# Substitutions in a minibinder against a prolyl 3,4-dihydroxylase domain

The target is the prolyl 3,4-dihydroxylase TPA1/OFD1 N-terminal domain-containing protein from Pseudomonadota.

Target sequence: MTATFVCNARQEPFPHATATSPLPSGLCGALLDWFEADAPWKLRIASFYEQWEMHLDAAALPLHVRSIVSHEVVADLSTGLLLPIGAQSPMLTEVTAHKLIPGQTIRIHNDHLQDGESHRILVQLNRGWSDAQGGLLMLFGSATASDVRRIVRPLHNSSFAFEISPRSFHAVSTIASGERYTLVYSFRDAERT

Starting binder sequence: MEDEELERLRRLRLERDGDEEDVEEAFEAFKKMLKDSGDDYSDDEKYTIFQAALSLILEMNDE

A model of the two together, with the target as the first chain:
């Protein structure tokens, strides 16, 4: 059942990796069905973003998609995406889901707080995404919005993973249409130096 | 071709927004990103990426 996937790891503008199809397609489809129909989204408004969120643990998930938080899936994702960018002993701390709808954006930020989160893995879920819909993940070389260095498209069952640091500046451009669903795995690397 | 499409997008944005400094800043950021990325972008993708960069710059200035 374990699938090996290939990632593309880069060190600039900050350590990050991308991958195509890191999760089984049937699992992605089932999770997306739940996100669109029955999931209990709650609106969060914060200083640099507004988005719909929920915390995902085994009790919150329908039985048929519960494997997204299983040890096996989490270990495959962290081995495939975090070790290639320099993580040493990443430990899962939280799984969440995010939804952005038209008009919502995430302004430039680095996620670096005194909360100990060191790495994050994102998996995008949708029914097909065009660039005209917005919601592009933008990576920056500094806190200055004009210092854009990379654009990452939120393609279905694609993943973006990165090291959270004072330099990990990124944003999500405004959604023009559709719903941008993101599955989020948060990690702490106890061996980070 | 690519240069012509970029200049067309720049002119459309100047006409619409009127803030020459911010539009030029977004245009230079967009050109630098295309030059450095090694990625291949369609004309629709270029338009969308430029608009995204400009929106972020304008939103930061509106604080």

Nothing here is measured in a laboratory: every structure and every outcome is a computed prediction.

1. What happens with A29V and K32W in the binder's second helix and I49L in its third? Result: The variant ranks lower than the parent sequence. Valine and tryptophan add hydrophobic bulk, while leucine moves a branch point. Neither design settles into a reliable placement on the target, so there are no contacts to explain the drop.

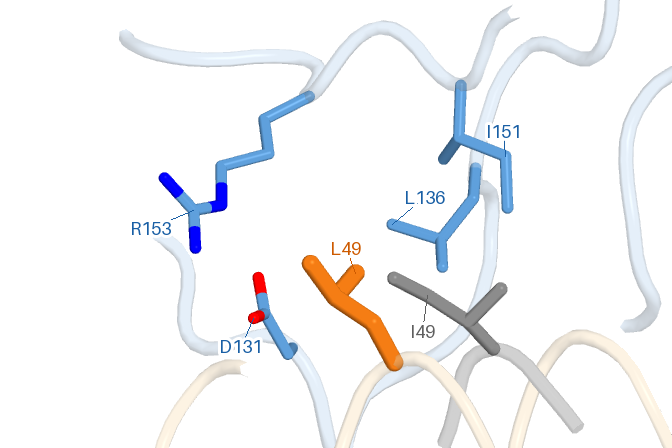
Binder substitution I49L with target D131, L136, I151 and R153; in close-ups the old side chain is gray, the new one orange and the target blue. Throughout, dashed lines are the polar contacts of just the one model drawn; the text counts only contacts that most of the models share.

2. How does the binder respond to S37Y in helix 2 with A52T and I57M in helix 3? Result: Its rank is essentially unchanged. An aromatic ring, a small polar branch and a more flexible hydrophobic chain together leave its position on the target as uncertain as before.

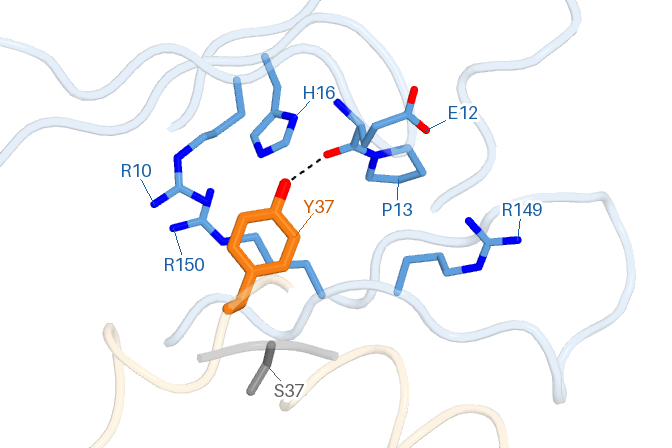
Binder substitution S37Y with target R10, R149 and R150 among the residues drawn.

3. Suppose helix 2 takes K32R, and the loop after it takes D39T and Y41D? Result: This combination ranks lower. Position 32 stays positive, while the loop loses its aromatic ring and has its negative charge shifted along. With still no dependable model of the complex, the cause remains open.

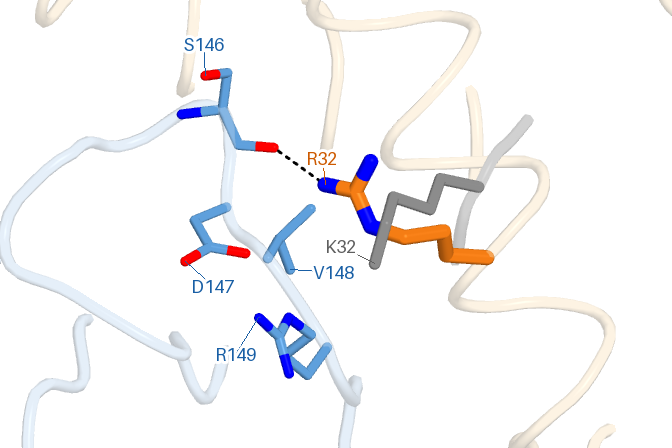
Binder substitution K32R with target S146, D147, V148 and R149.

4. What comes of placing two glutamines in helix 3, E45Q and M60Q? Result: The variant ranks higher and becomes the parent sequence. A well-defined complex appears for the first time. Binder Q45 hydrogen-bonds to target D131, an acid that glutamate would tend to repel. Binder Q60 lies against T144 and A145 in a target loop and hydrogen-bonds to the backbone of A143 and A145, which methionine is poorly equipped to do. Either substitution, or both, could account for the gain.

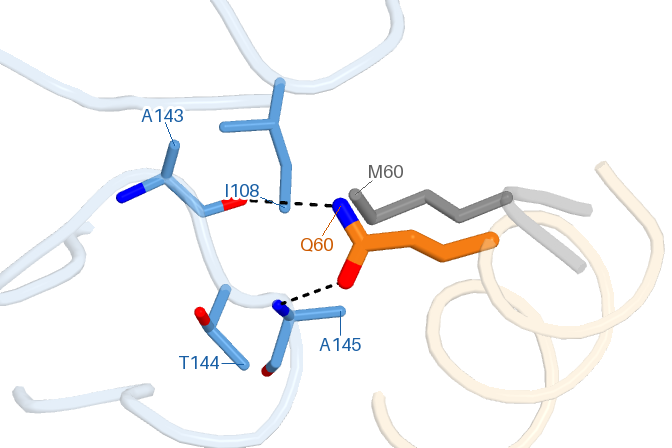
Binder substitution M60Q with target I108, A143, T144 and A145.

5. Where do E25I in helix 2, D39E in the loop and T48A in helix 3 leave the design? Result: It ranks level with the parent sequence, which is retained. Isoleucine cannot keep binder E25's hydrogen bond to target S146 and only grazes that residue. Binder D39 forms salt bridges with target R10 and R150, whereas the longer glutamate keeps only R150. Alanine rests on target D131 as threonine did. Binder S37 also loses its backbone hydrogen bond to target R10, and binder E59 its salt bridge to target R107. The contacts do not explain why these losses cost so little.

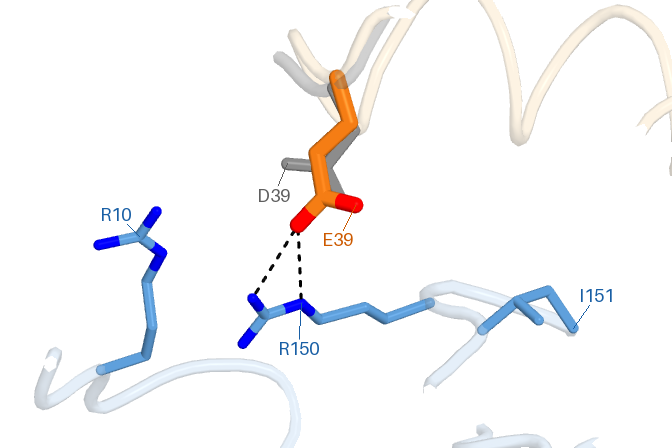
Binder substitution D39E with target R10, R150 and I151.

6. What about L14K in helix 1, L56M in helix 3 and E63Q at the binder's C-terminus? Result: The variant ranks far higher, and all three substitutions pass into the parent sequence. Positions 14 and 63 make no lasting contact with the target before or after. Binder L56 lies against target M138 and F140, while methionine keeps M138 and trades F140 for A171. Its unbranched, flexible chain may fit these strand residues better, although the other substitutions could contribute through the binder's fold or charge.

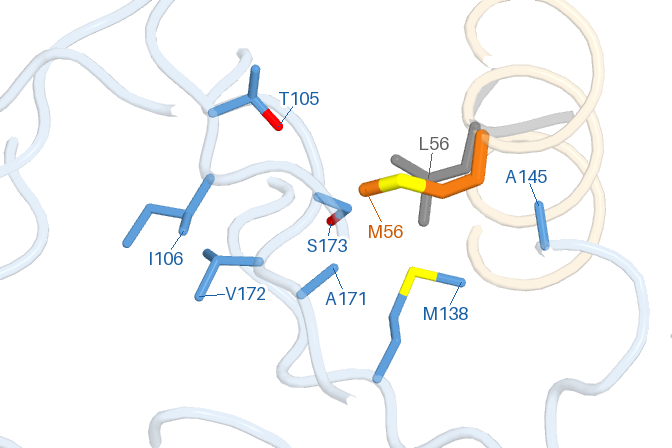
Binder substitution L56M with target M138 and A171 among the residues drawn.

7. How does the design fare with Y41K in the loop and I57L in helix 3? Result: It ranks far lower. In the parent sequence, binder Y41 brushes target I151, and binder I57 sits against target A145 and S146. The variant has no reliable placement at all. Lysine brings positive charge near an arginine-rich patch, and leucine changes the shape offered to the target loop. Either might be responsible.

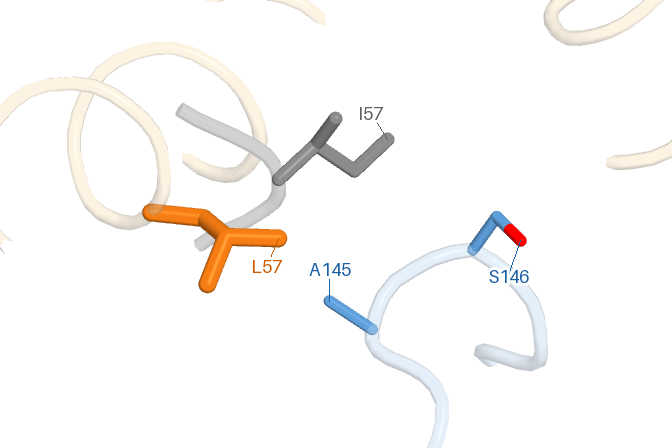
Binder substitution I57L with target A145 and S146, the variant overlaid on the earlier design's pose.

8. What if E25T in helix 2 accompanies Q45K and M56Y in helix 3? Result: The variant ranks far lower, and the complex again becomes uncertain. In the parent sequence, binder E25 hydrogen-bonds to target S146, Q45 now only skims target D131 and R153, and M56 nestles against target M138 and A171. A rigid tyrosine ring may not fit methionine's space, and lysine might be repelled by R153 despite the nearby acid. Neither explanation is tested alone.

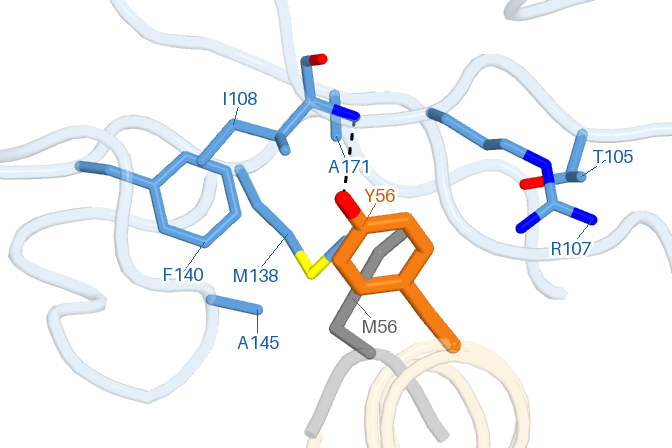
Binder substitution M56Y with target M138, F140 and A171 among the residues drawn.

9. What follows from two conservative substitutions, D39E in the loop and L54I in helix 3? Result: This pair ranks far lower. Binder E39 now keeps the salt bridge to target R10 and loses R150, and binder S37 loses its backbone hydrogen bond to target R10. Binder K32 also no longer lies near the like charge of target R149, which should be a relief. Position 54 stays off the interface. Aspartate seems better sized to engage both arginines, but D39E is tolerated in variant 5, so that alone does not explain so large a fall.

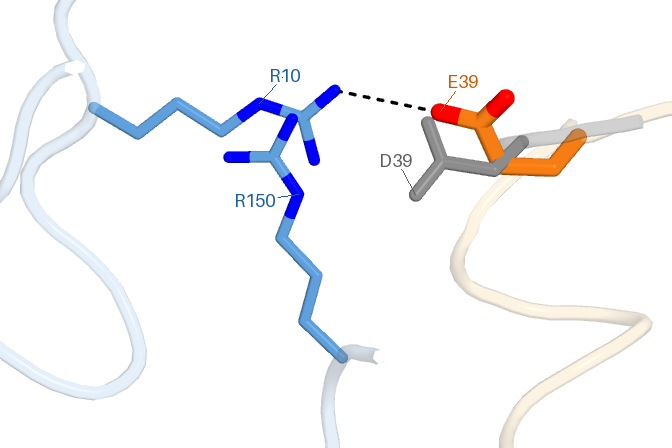
Binder substitution D39E with target R10 and R150.

10. What do the binder's helix 1 substitutions E4D and R10E do alongside D36I in helix 2? Result: The rank holds about steady, and the parent sequence stays. Binder positions 4 and 10 have no persistent target contact in either form. Isoleucine at 36 leans on target R149, which aspartate did not, but the added contact brings no net gain in this combination.

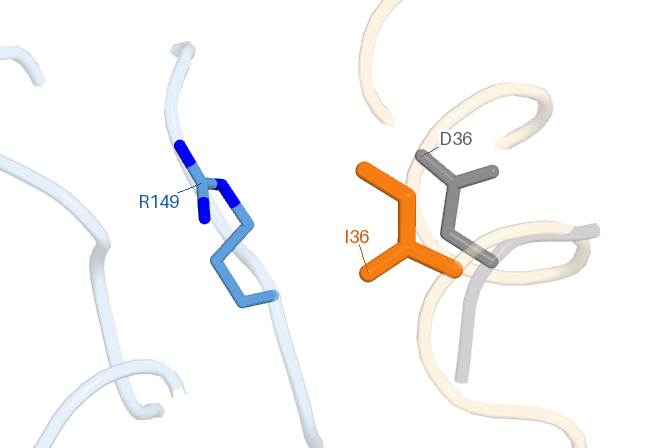
Binder substitution D36I with target R149.

11. How does R8N in helix 1 work out with A53I and S55E in helix 3? Result: The variant ranks higher and takes over as the parent sequence. Binder A53 only just meets target M138, whereas the larger isoleucine presses against target V148, a natural hydrophobic partner. Glutamate at 55 hydrogen-bonds to target T174, where the shorter serine had no steady contact. Position 8 remains away from the target. Both new contacts plausibly help, but their shares cannot be separated.

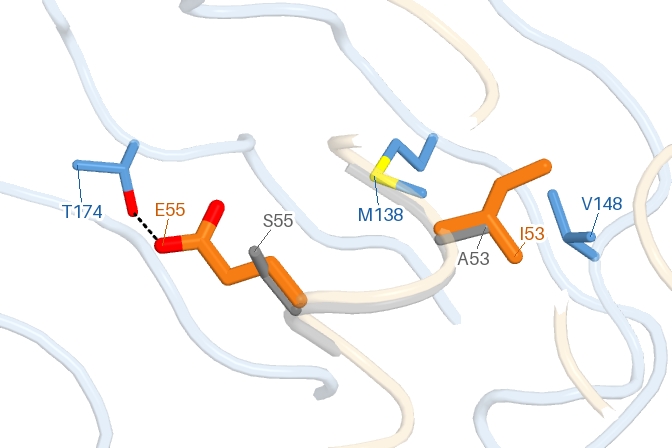
Binder substitutions A53I and S55E with target M138, V148 and T174.

12. What is the effect of R10E, S37D and K46N, one in each binder helix? Result: Together they rank lower. Binder positions 10 and 46 stay clear of the target. At 37, serine's backbone hydrogen bond to target R10 gives way to an aspartate salt bridge with the same arginine. That looks attractive, but a second acid beside binder D39 may disturb the end of the helix. This is only a possibility, as the contacts show no clear reason for the decline.

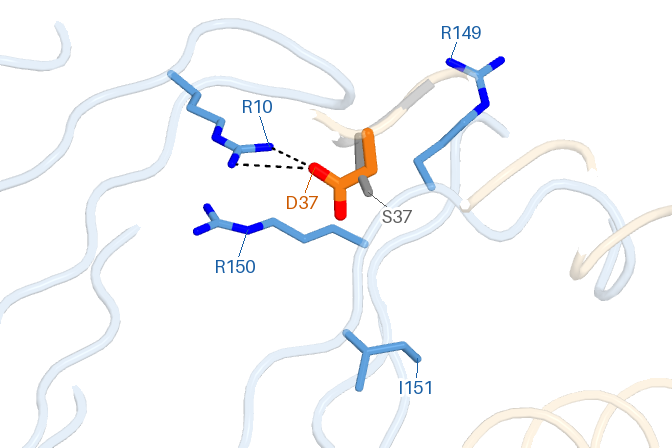
Binder substitution S37D with target R10, R149, R150 and I151.

13. What does E25I in helix 2 do when joined by F50L and L54I in helix 3? Result: The variant ranks alongside the parent sequence and is not adopted. Binder I25 again gives up the hydrogen bond to target S146 for a glancing contact, and binder E55 loses its bond to target T174, suggesting that neither is essential. Positions 50 and 54 do not engage the target. L54I is tolerated here, so the fall in variant 9 may depend on the combination or on the surrounding sequence.

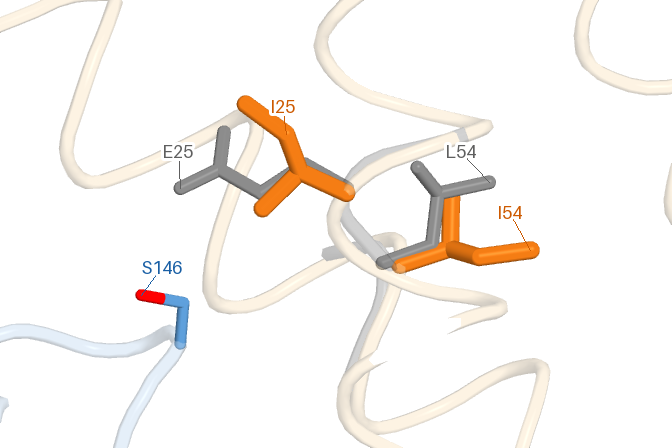
Binder substitutions E25I and L54I with target S146.

14. How does helix 3 take I53L, I57T and E59A? Result: The design ranks lower. Binder L53 keeps target V148 and adds M138, but binder A52 and M56 lose their contacts with M138. The smaller, polar T57 leaves target S146 and scarcely reaches A145. Alanine at 59 gives up both the close contact and the salt bridge with target R107, and binder E25 loses its hydrogen bond to S146. The drop probably reflects this looser fit along the helix, though no one substitution can be blamed.

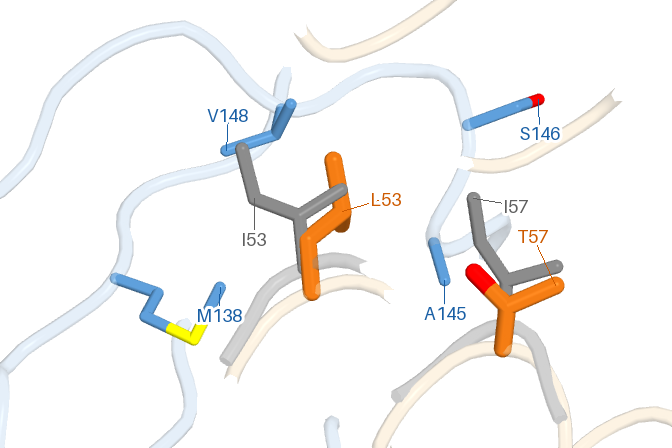
Binder substitutions I53L and I57T with target M138, A145, S146 and V148.

15. What changes with D40I in the loop and K46N and E59D in helix 3? Result: There is no real shift in rank, and the parent sequence is kept. Binder positions 40 and 46 have no steady target partner. Aspartate at 59 preserves the salt bridge to target R107 without glutamate's snug contact, so charge may matter more than length here. Binder E55 again loses its bond to target T174. K46N, like R10E, has now appeared in a neutral variant, which makes S37D the likeliest cause of the decline in variant 12.

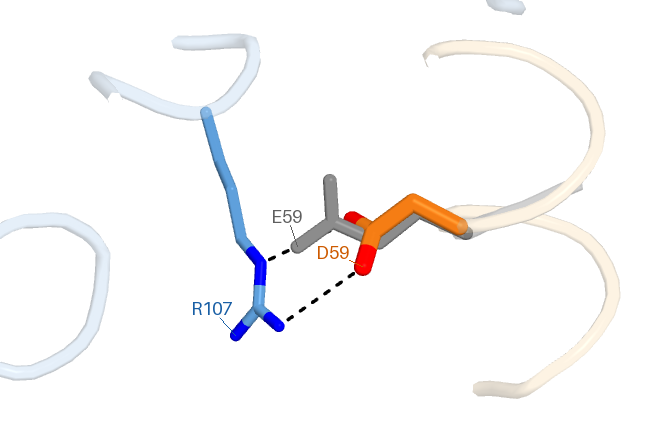
Binder substitution E59D with target R107.

16. What happens with M33F in helix 2 and I49F and E55D in helix 3? Result: The variant ranks about even, leaving the parent sequence in place. Binder F33 covers target V148, R149, R150 and I151 as methionine did, and F49 keeps target I151 while adding L136. The shorter D55 no longer reaches target T174. Binder E25 loses its hydrogen bond to target S146, and binder S37 and D39 lose their links to target R10. This surface appears to accommodate aromatic rings, with added hydrophobic contact perhaps offsetting the polar losses.

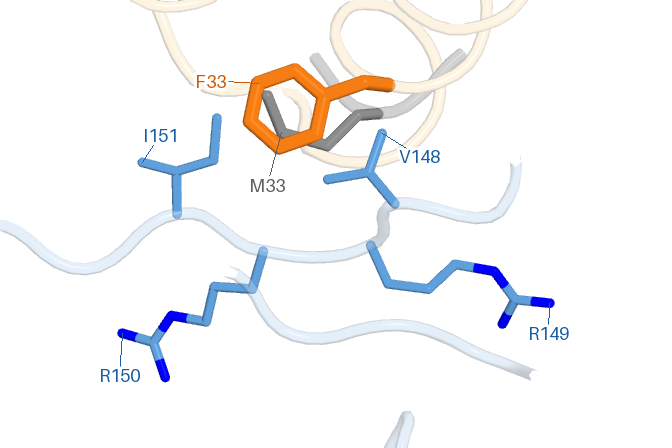
Binder substitution M33F with target V148, R149, R150 and I151.

The best design overall is variant 11, which carries R8N, L14K, E45Q, A53I, S55E, L56M, M60Q and E63Q. It ranks far higher than the starting binder and has a confidently predicted interface.

Final binder sequence: MEDEELENLRRLRKERDGDEEDVEEAFEAFKKMLKDSGDDYSDDQKYTIFQAILEMILEQNDQ

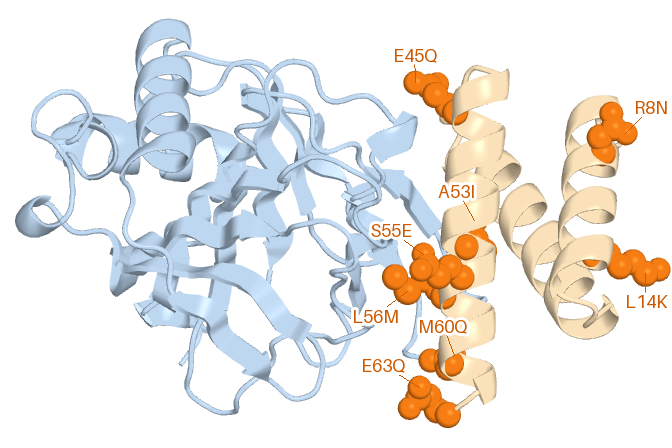
The whole final complex, with the target pale blue, the binder pale orange and side chains that differ from the start as orange spheres.

What does this target want from a binder? The predictions favor a hydrophobic face built from helices 2 and 3. Binder M33 covers target V148 through I151, and I49 meets target I151, with phenylalanine tolerated at these two positions. Binder A52 and the flexible M56 lie on target M138, with M56 also reaching A171. Binder I53 meets target V148, while I57 and A29 rest against the target loop around S146.

Around that face, the predictions favor matched polar groups: glutamine at 45 for target D131, glutamine at 60 for the backbone of target A143 and A145, and an acid at 59 for target R107. They also favor keeping binder S37 by target R10, the short D39 between target R10 and R150, and Y41, which hydrogen-bonds to the backbone of target I151 in the final model. The hydrogen bonds from binder E25 and E55 look dispensable.

The predictions argue against lysine at 41 or 45, tyrosine at 56, aspartate at 37, leucine or threonine at 57, and removing the charge at 59, and they leave glutamate at 39 in doubt. Each of these cautions comes from substitutions made in combination, so none is established on its own.